# Fitting a minibinder to a bacterial NIPSNAP family protein

A tryptophan stands out in the site on this bacterial NIPSNAP family protein, offering both a broad ring and a hydrogen-bond donor. Around it lie helices bearing arginines and lysines, and beside those run strands of the target's sheet. The binder is an 87-residue miniprotein.

Target sequence: MLIDIRIYQCKSGMREEFFELYEKYGRGPQTRILGKPYSFVKSIEDPNEFILMWSYEDLADREAKRALMWDDPDWQEYVKHSKALGAVVSQYNKLVETV

Starting binder: SNPNTVRLRIRVVDLDTHKVEKATVEVSKEITVDELISVLKSVAEKNGFTFDDEENEAFVPTIAKGVSQGREIYDDIYISDGGILFD

Predicted complex (target, then binder):
């Protein structure tokens, strides 16, 4: 099982505002295409950090599903809202496999 | 192909029309942050978009580090007017 561990940094004080926007516009289309998240967590020690994790069968499954997600107009409308809000200022990820 | 280079897969998203255009750019594994900004800006401008260096400051160093480590072959870079899209 492949896991995509995605780490996000928000502008000071904007993490929860981002969660509201994601719940309204992003969660629906993203979960329809990617399925249920492996985990969605917020950092205790950094109030502006959160982590969203997705599971896939392999790299090819991830590539195909992410291409479907980015082609989806509901996802792109969420991205438009997210871009306008400007809450997230950086992201990075790690691709890992279960042992 | 050159073993010191990698192919960046860049996807240019028009958030108004929902069209996604594909661009592939061969770059050095030793690419600097400034060089990567230049590459992304060029791709954006070819598609009628702008790229704001300051707005994307936090994203580009992470991408450049990933390039040197070979990670870019697993990820597309998504850009629109103004710069890198977050997902």
């Amino acid at each position: 099982m492949l896991i995509d561990i995605r780490i996000y940094q928000c502008k000071s004080g904007m993490r929860e505002e981002f969660f509201e926007l994601y719940e309204k516009y992003g969660r629906g289309p993203q979960t329809r295409i990617l399925g249920k998240p492996y985990s969605f967590v917020k950092s205790i020690e950094d109030p502006n950090e959160f982590i969203l994790m997705w599971s896939y069968e392999d790299l090819a499954d991830r590539e195909a599903k992410r291409a479907l997600m980015w082609d989806d107009p509901d996802w792109q409308e969420y991205v438009k809202h997210s871009k306008a809000l400007g809450a997230v200022v950086s992201q990075y990820n790690k691709l890992v496999e279960t042992v | 192909s050159n073993p010191n280079t990698v192919r960046l897969r860049i996807r240019v998203v028009d958030l108004d029309t929902h069209k996604v255009e594909k661009a592939t750019v061969e770059v050095s594994k030793e690419i600097t942050v400034d060089e990567l900004i230049s590459v992304l800006k060029s791709v954006a401008e070819k598609n009628g978009f702008t790229f704001d260096d300051e707005e994307n400051e936090a994203f580009v160093p992470t991408i450049a580090k990933g390039v040197s480590q070979g990670r870019e072959i697993y990820d597309d870079i998504y850009i629109s007017d103004g710069g890198i899209l977050f997902d």

All structures and effects described here come from computation, not experiment.

At the outset, the binder's D87 lies against that tryptophan, W70, and forms salt bridges with the target's R6 and R66. Binder residues 13 to 18 follow the target helix carrying Q76 and K80, while binder F59 and F86 meet the target's strand around V89. Every replacement is in the binder, and each round is judged against the running best.

## The helix face and the neighboring strand

Round 1 combines V13A, L15Q and F59K, and is predicted to bind far worse. Alanine no longer reaches the target's Q76, and glutamine hydrogen-bonds to Q76 but gives up leucine's hold on V79 and K80. On the second helix, lysine only grazes the target strand that phenylalanine covered. The binder settles differently, plausibly because nonpolar contact is stripped from several places at once.

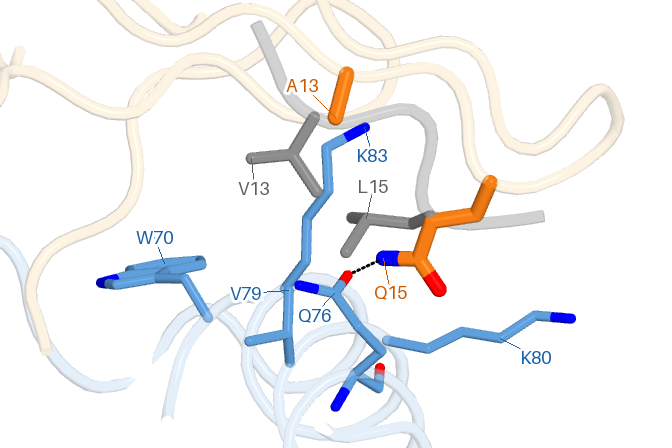
L15Q and V13A near the target's Q76, V79 and K80, with old side chains gray, new ones orange and target residues blue. Only one of the repeated predictions is pictured each time, with dashes for its possible hydrogen bonds; some don't hold up in repeat predictions, and the text doesn't count them.

With F59L, P61R and I73L, round 2 is predicted to bind better and becomes the running best. Leucine 59 keeps only a glancing contact with the target's Q91, and positions 61 and 73 make no lasting contact before or after. The gain may be indirect, since binder L85 now reaches the target's K83 and binder F86 spreads over V89 and S90.

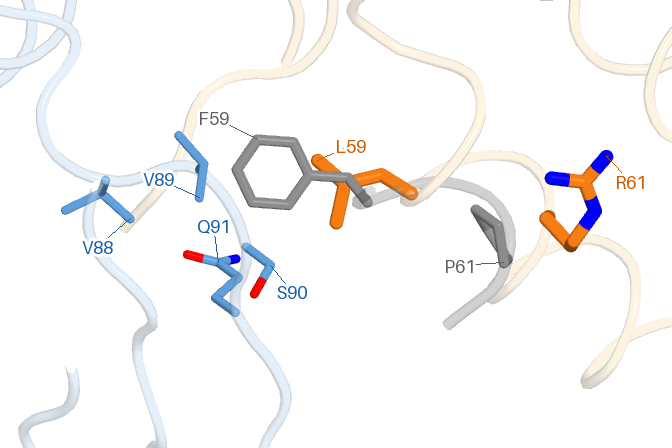
F59L and P61R beside the target's V88 to Q91.

## The binder's tail and the loop after its first strand

Round 3 tries L15S, L85F and D87P, and predicted binding is far worse. Serine largely lets go of the target helix, and phenylalanine 85 loses leucine's contact with W70. Proline still lies against W70 but, lacking both a charge and a backbone NH, forfeits the salt bridges to R6 and R66 and the hydrogen bonds to Y8 and Q91. The binder also moves on the target.

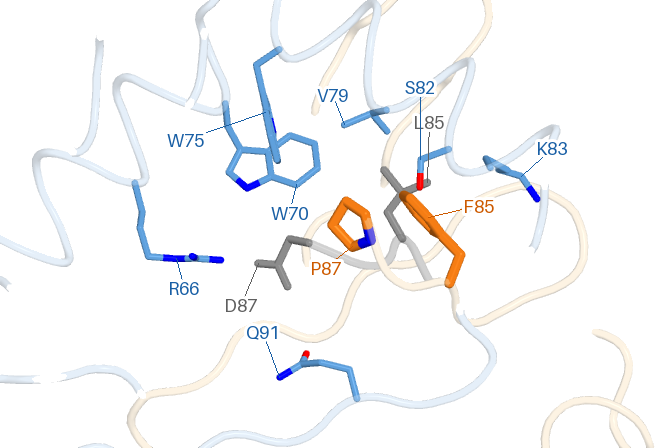
D87P and L85F among the target's R66, W70, V79 and K83.

The pair H18N and S80A, in round 4, is predicted to bind worse. On the second strand, asparagine keeps histidine's contacts with the target's P73 and Q76 but loses E77, and binder V13 slips off Q76. Loop position 80 has no stable partner either way, so any cost there would be indirect.

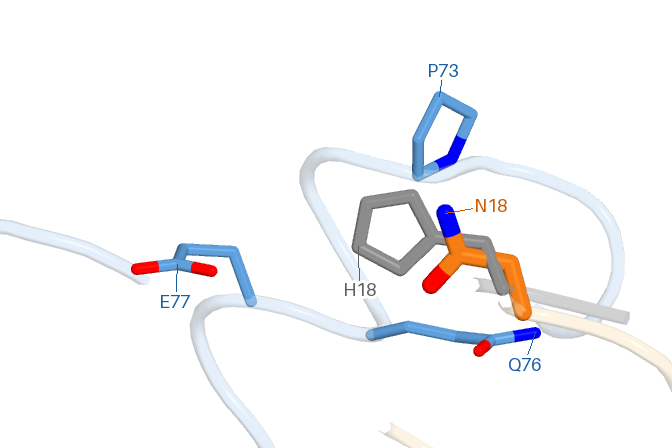
H18N beside the target's P73, Q76 and E77.

Round 5 brings K19Y and F86Y, with no clear change in predicted binding, and neither is kept. Tyrosine 86 covers the same target stretch as phenylalanine, V88 to Q91, and its hydroxyl adds a hydrogen bond to the V89 backbone. Position 19 loses only a faint touch on Q76. An extra hydrogen bond need not pay, perhaps because water could satisfy the same groups.

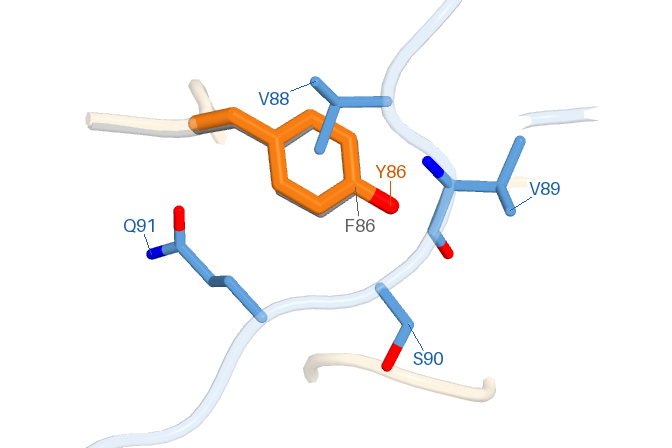
F86Y along the target's V88 to Q91.

D16S, D81S and D87E make up round 6, which is predicted to bind far worse. Serine 16 drops the salt bridge to the target's K80, while serine 81 preserves the backbone hydrogen bond to K83. Glutamate 87 still pairs with R6 but loses R66, Y8, W70 and Q91. The same charge on a longer side chain seems to fit this pocket poorly.

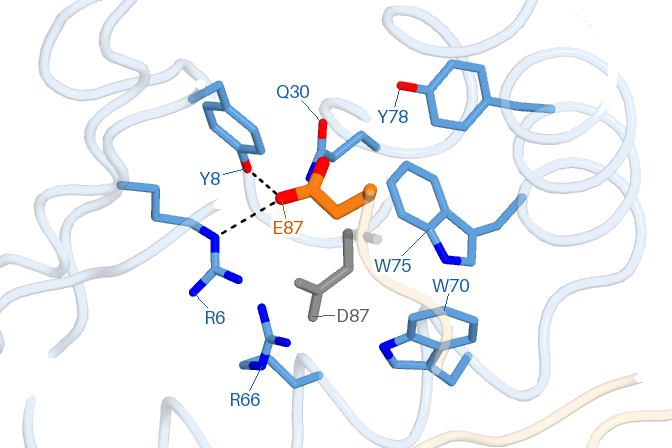
D87E near the target's R6, Y8, R66 and W70.

In round 7, L15I, H18D and D87K together are predicted to bind far worse. Isoleucine retains only the target's K80, and aspartate 18 only Q76. Lysine 87 stretches along W70, W75 and V79 to hydrogen-bond with S82. Its backbone still engages R6 and R66, but the salt bridges are gone, and a positive charge near those arginines is a likely liability.

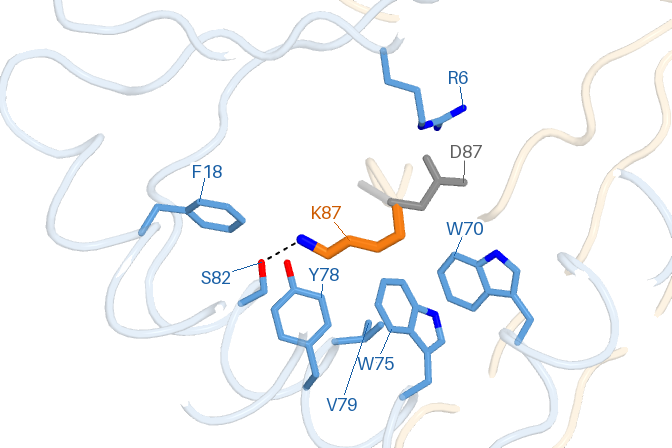
D87K among the target's R6, W70, W75 and S82.

Round 8, with D16N, H18A and Y78H, is predicted to bind worse. Asparagine 16 reduces the salt bridge with the target's K80 to a hydrogen bond, and alanine 18 leaves P73 and E77 and scarcely meets Q76. On the third strand, histidine 78 stays against W70 and adds a hydrogen bond to it, apparently too little to offset the losses.

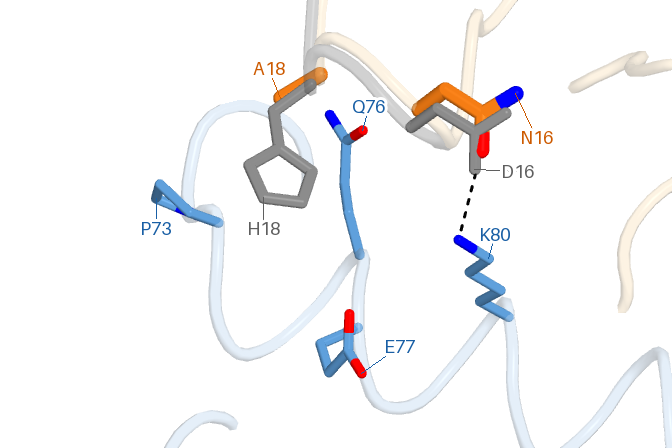
H18A and D16N beside the target's P73, Q76, E77 and K80.

## The second helix and the target's strand

Round 9 joins H18N, L59F and G66I, and the design is predicted to bind better, so all three carry forward. Phenylalanine 59 rests against the target's S90 and Q91, and isoleucine 66 reaches Y92, which glycine did not. Between them, binder T62 now hydrogen-bonds to S90 and leans on Y92. Asparagine 18 holds only Q76 and also appeared in the losing round 4, so the helix replacements are the likelier source of the gain.

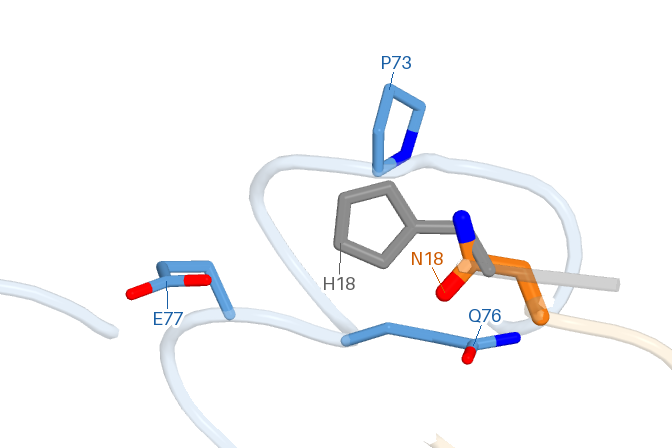
H18N with the target's P73, Q76 and E77.

After F59Y and V67L in round 10, predicted binding is better, and this becomes the running best. Tyrosine stays against the target's Q91 but leaves S90, while position 67 on the same helix has no persistent partner with either side chain. The contacts do not explain the improvement.

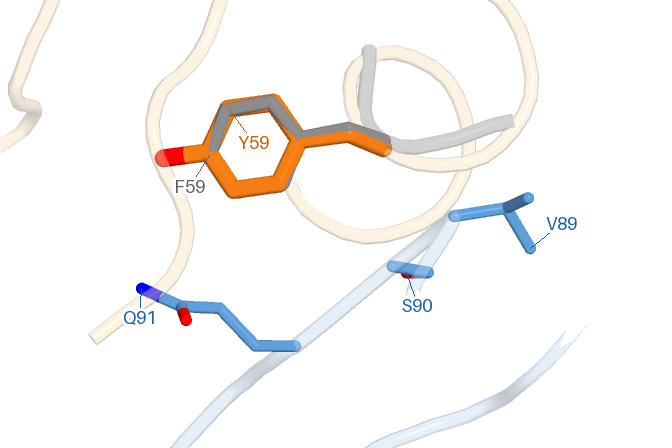
F59Y next to the target's V89, S90 and Q91.

## Around the target's K80 and its arginines

Round 11 pairs L15N with I66V and is predicted to bind worse. Asparagine preserves the backbone hydrogen bond to the target's K80 but loses leucine's packing against V79 and K80. The smaller valine still meets Y92, so the lost nonpolar contact at position 15 is the more visible cost.

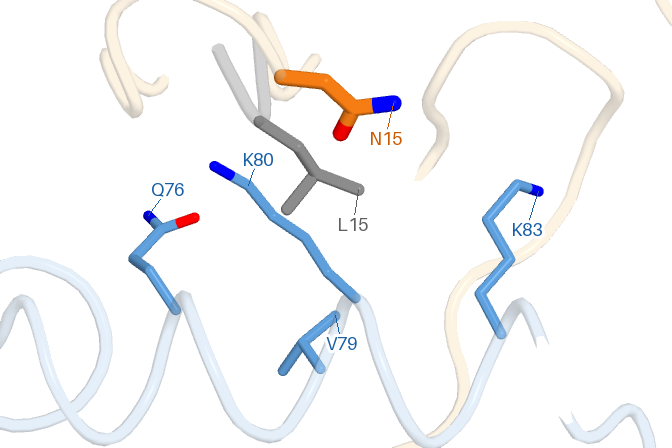
L15N facing the target's V79 and K80.

For D14Y, L15Y and R71D in round 12, predicted binding is about the same, and the running best stands. Position 14 only brushes the target's Q76, before and after. Tyrosine 15 leaves V79 but stays against K80, and aspartate 71 gives up arginine's hydrogen bond to the N93 backbone. New contacts from binder V13 and N18 to the target helix may compensate.

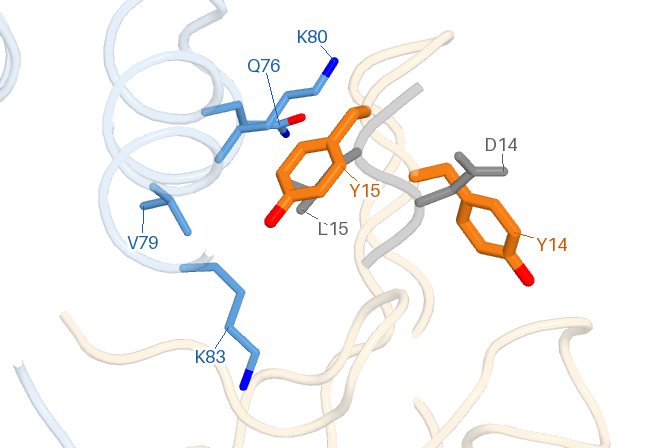
L15Y and D14Y near the target's Q76, V79 and K80.

Round 13 introduces R9E, N18R and D87S, leaving predicted binding essentially unchanged, and none is retained. Glutamate 9 loses the salt bridge to the target's E63, while arginine 18 keeps Q76 and adds P73. Serine 87 has no charge, yet it hydrogen-bonds to R66, makes backbone hydrogen bonds with R6, Y8 and Q91, and stays against W70 and W75. Set beside proline, glutamate and lysine, this suggests that a compact polar fit matters more here than charge.

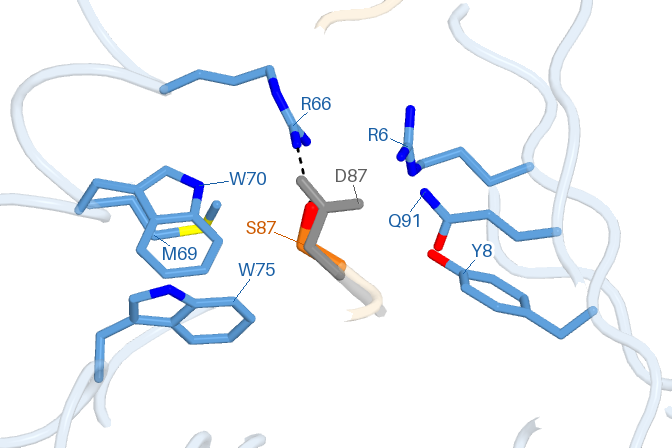
D87S among the target's R6, Y8, R66, W70 and Q91.

## Along the target's V88 to L95

The replacements in round 14 are D53E, T62N and K65R, all on the second helix, and the result is predicted to bind worse. Positions 53 and 65 remain without regular partners. Asparagine 62 loses threonine's hydrogen bond to the target's S90 and most of its contact with Y92. Binder I66 also leaves Y92, and binder R71 and Y74 lose their hydrogen bonds to N93.

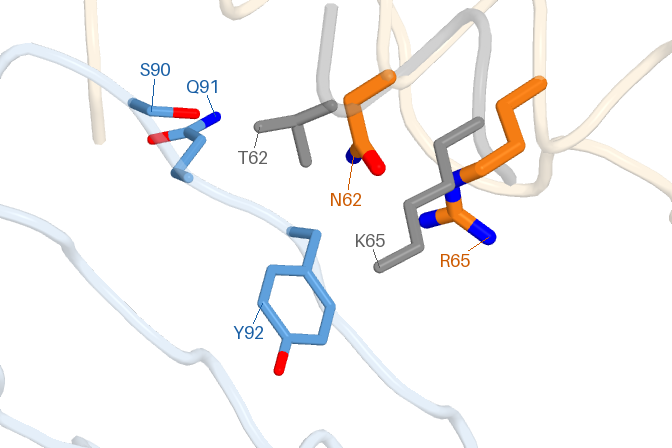
T62N and K65R by the target's S90, Q91 and Y92.

Round 15 combines E55Q, Y74M and F86W, and is predicted to bind far worse. Position 55 stays out of steady contact. In the loop, methionine 74 keeps the target's R62 and L95 but loses the backbone hydrogen bond to N93. Tryptophan 86 covers the same stretch as phenylalanine and adds a hydrogen bond to the V88 backbone. However, binder Y59 leaves Q91 and binder T62 loses its bond to S90, so the larger ring may be crowding the second helix.

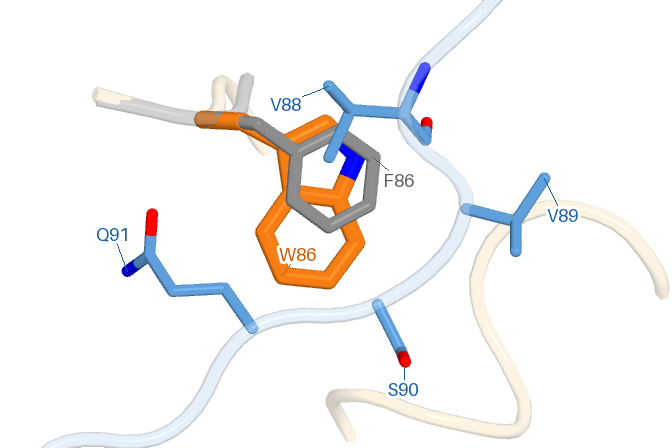
F86W along the target's V88 to Q91.

With A58E and T62N, round 16 is predicted to bind worse. Glutamate 58 makes fuller contact with the target's S90 than alanine did, but asparagine 62 again loses the S90 hydrogen bond, and binder I66 again leaves Y92. The repeat suggests that threonine, with a hydroxyl and a methyl on one short branch, suits this spot particularly well, though T62N is never tested alone.

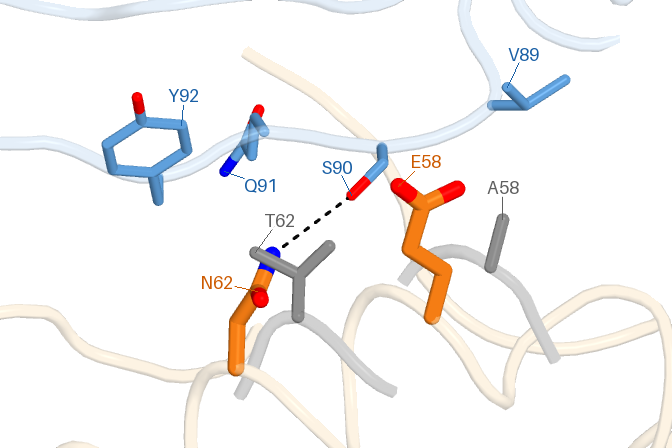
T62N and A58E beside the target's V89 to Y92.

## What this target wants

The best design overall comes from round 10 and differs from the start by H18N, F59Y, P61R, G66I, V67L and I73L. It is predicted to bind far better than the starting design, and its modelled interface is confident.

Final binder: SNPNTVRLRIRVVDLDTNKVEKATVEVSKEITVDELISVLKSVAEKNGFTFDDEENEAYVRTIAKILSQGRELYDDIYISDGGILFD

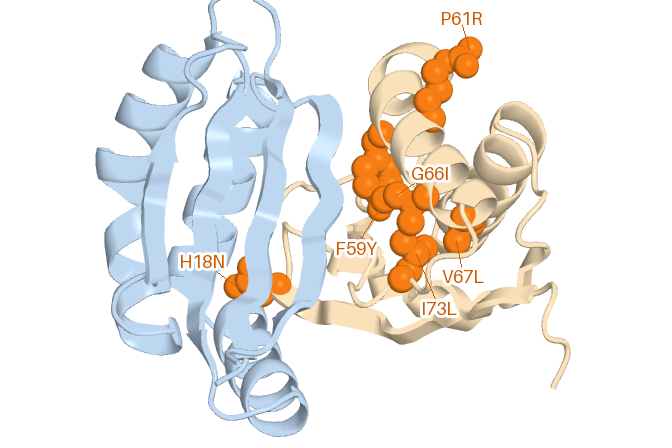
The final complex, with the target pale blue, the binder pale orange and side chains that differ from the start as orange spheres.

Because replacements always come in groups, preferences at single positions are inferences. The predictions favor a short polar residue at binder position 87, aspartate or serine, between the target's R6, R66 and W70, with binder Y78 and L85 also against the tryptophan. Along the target strand from V88 to Y92, they favor phenylalanine or tyrosine at binder 86, tyrosine at 59, threonine at 62 and isoleucine at 66, with binder Y74 continuing to N93 and L95. Against the target's K80, they favor leucine at binder 15, with tyrosine tolerated. Position 18 is more flexible, with histidine, asparagine and arginine all able to hold the target's Q76.

The predictions argue against proline or long charged side chains at 87, smaller or strongly polar ones at 15, lysine at 59, asparagine at 62, and methionine 74 combined with tryptophan 86.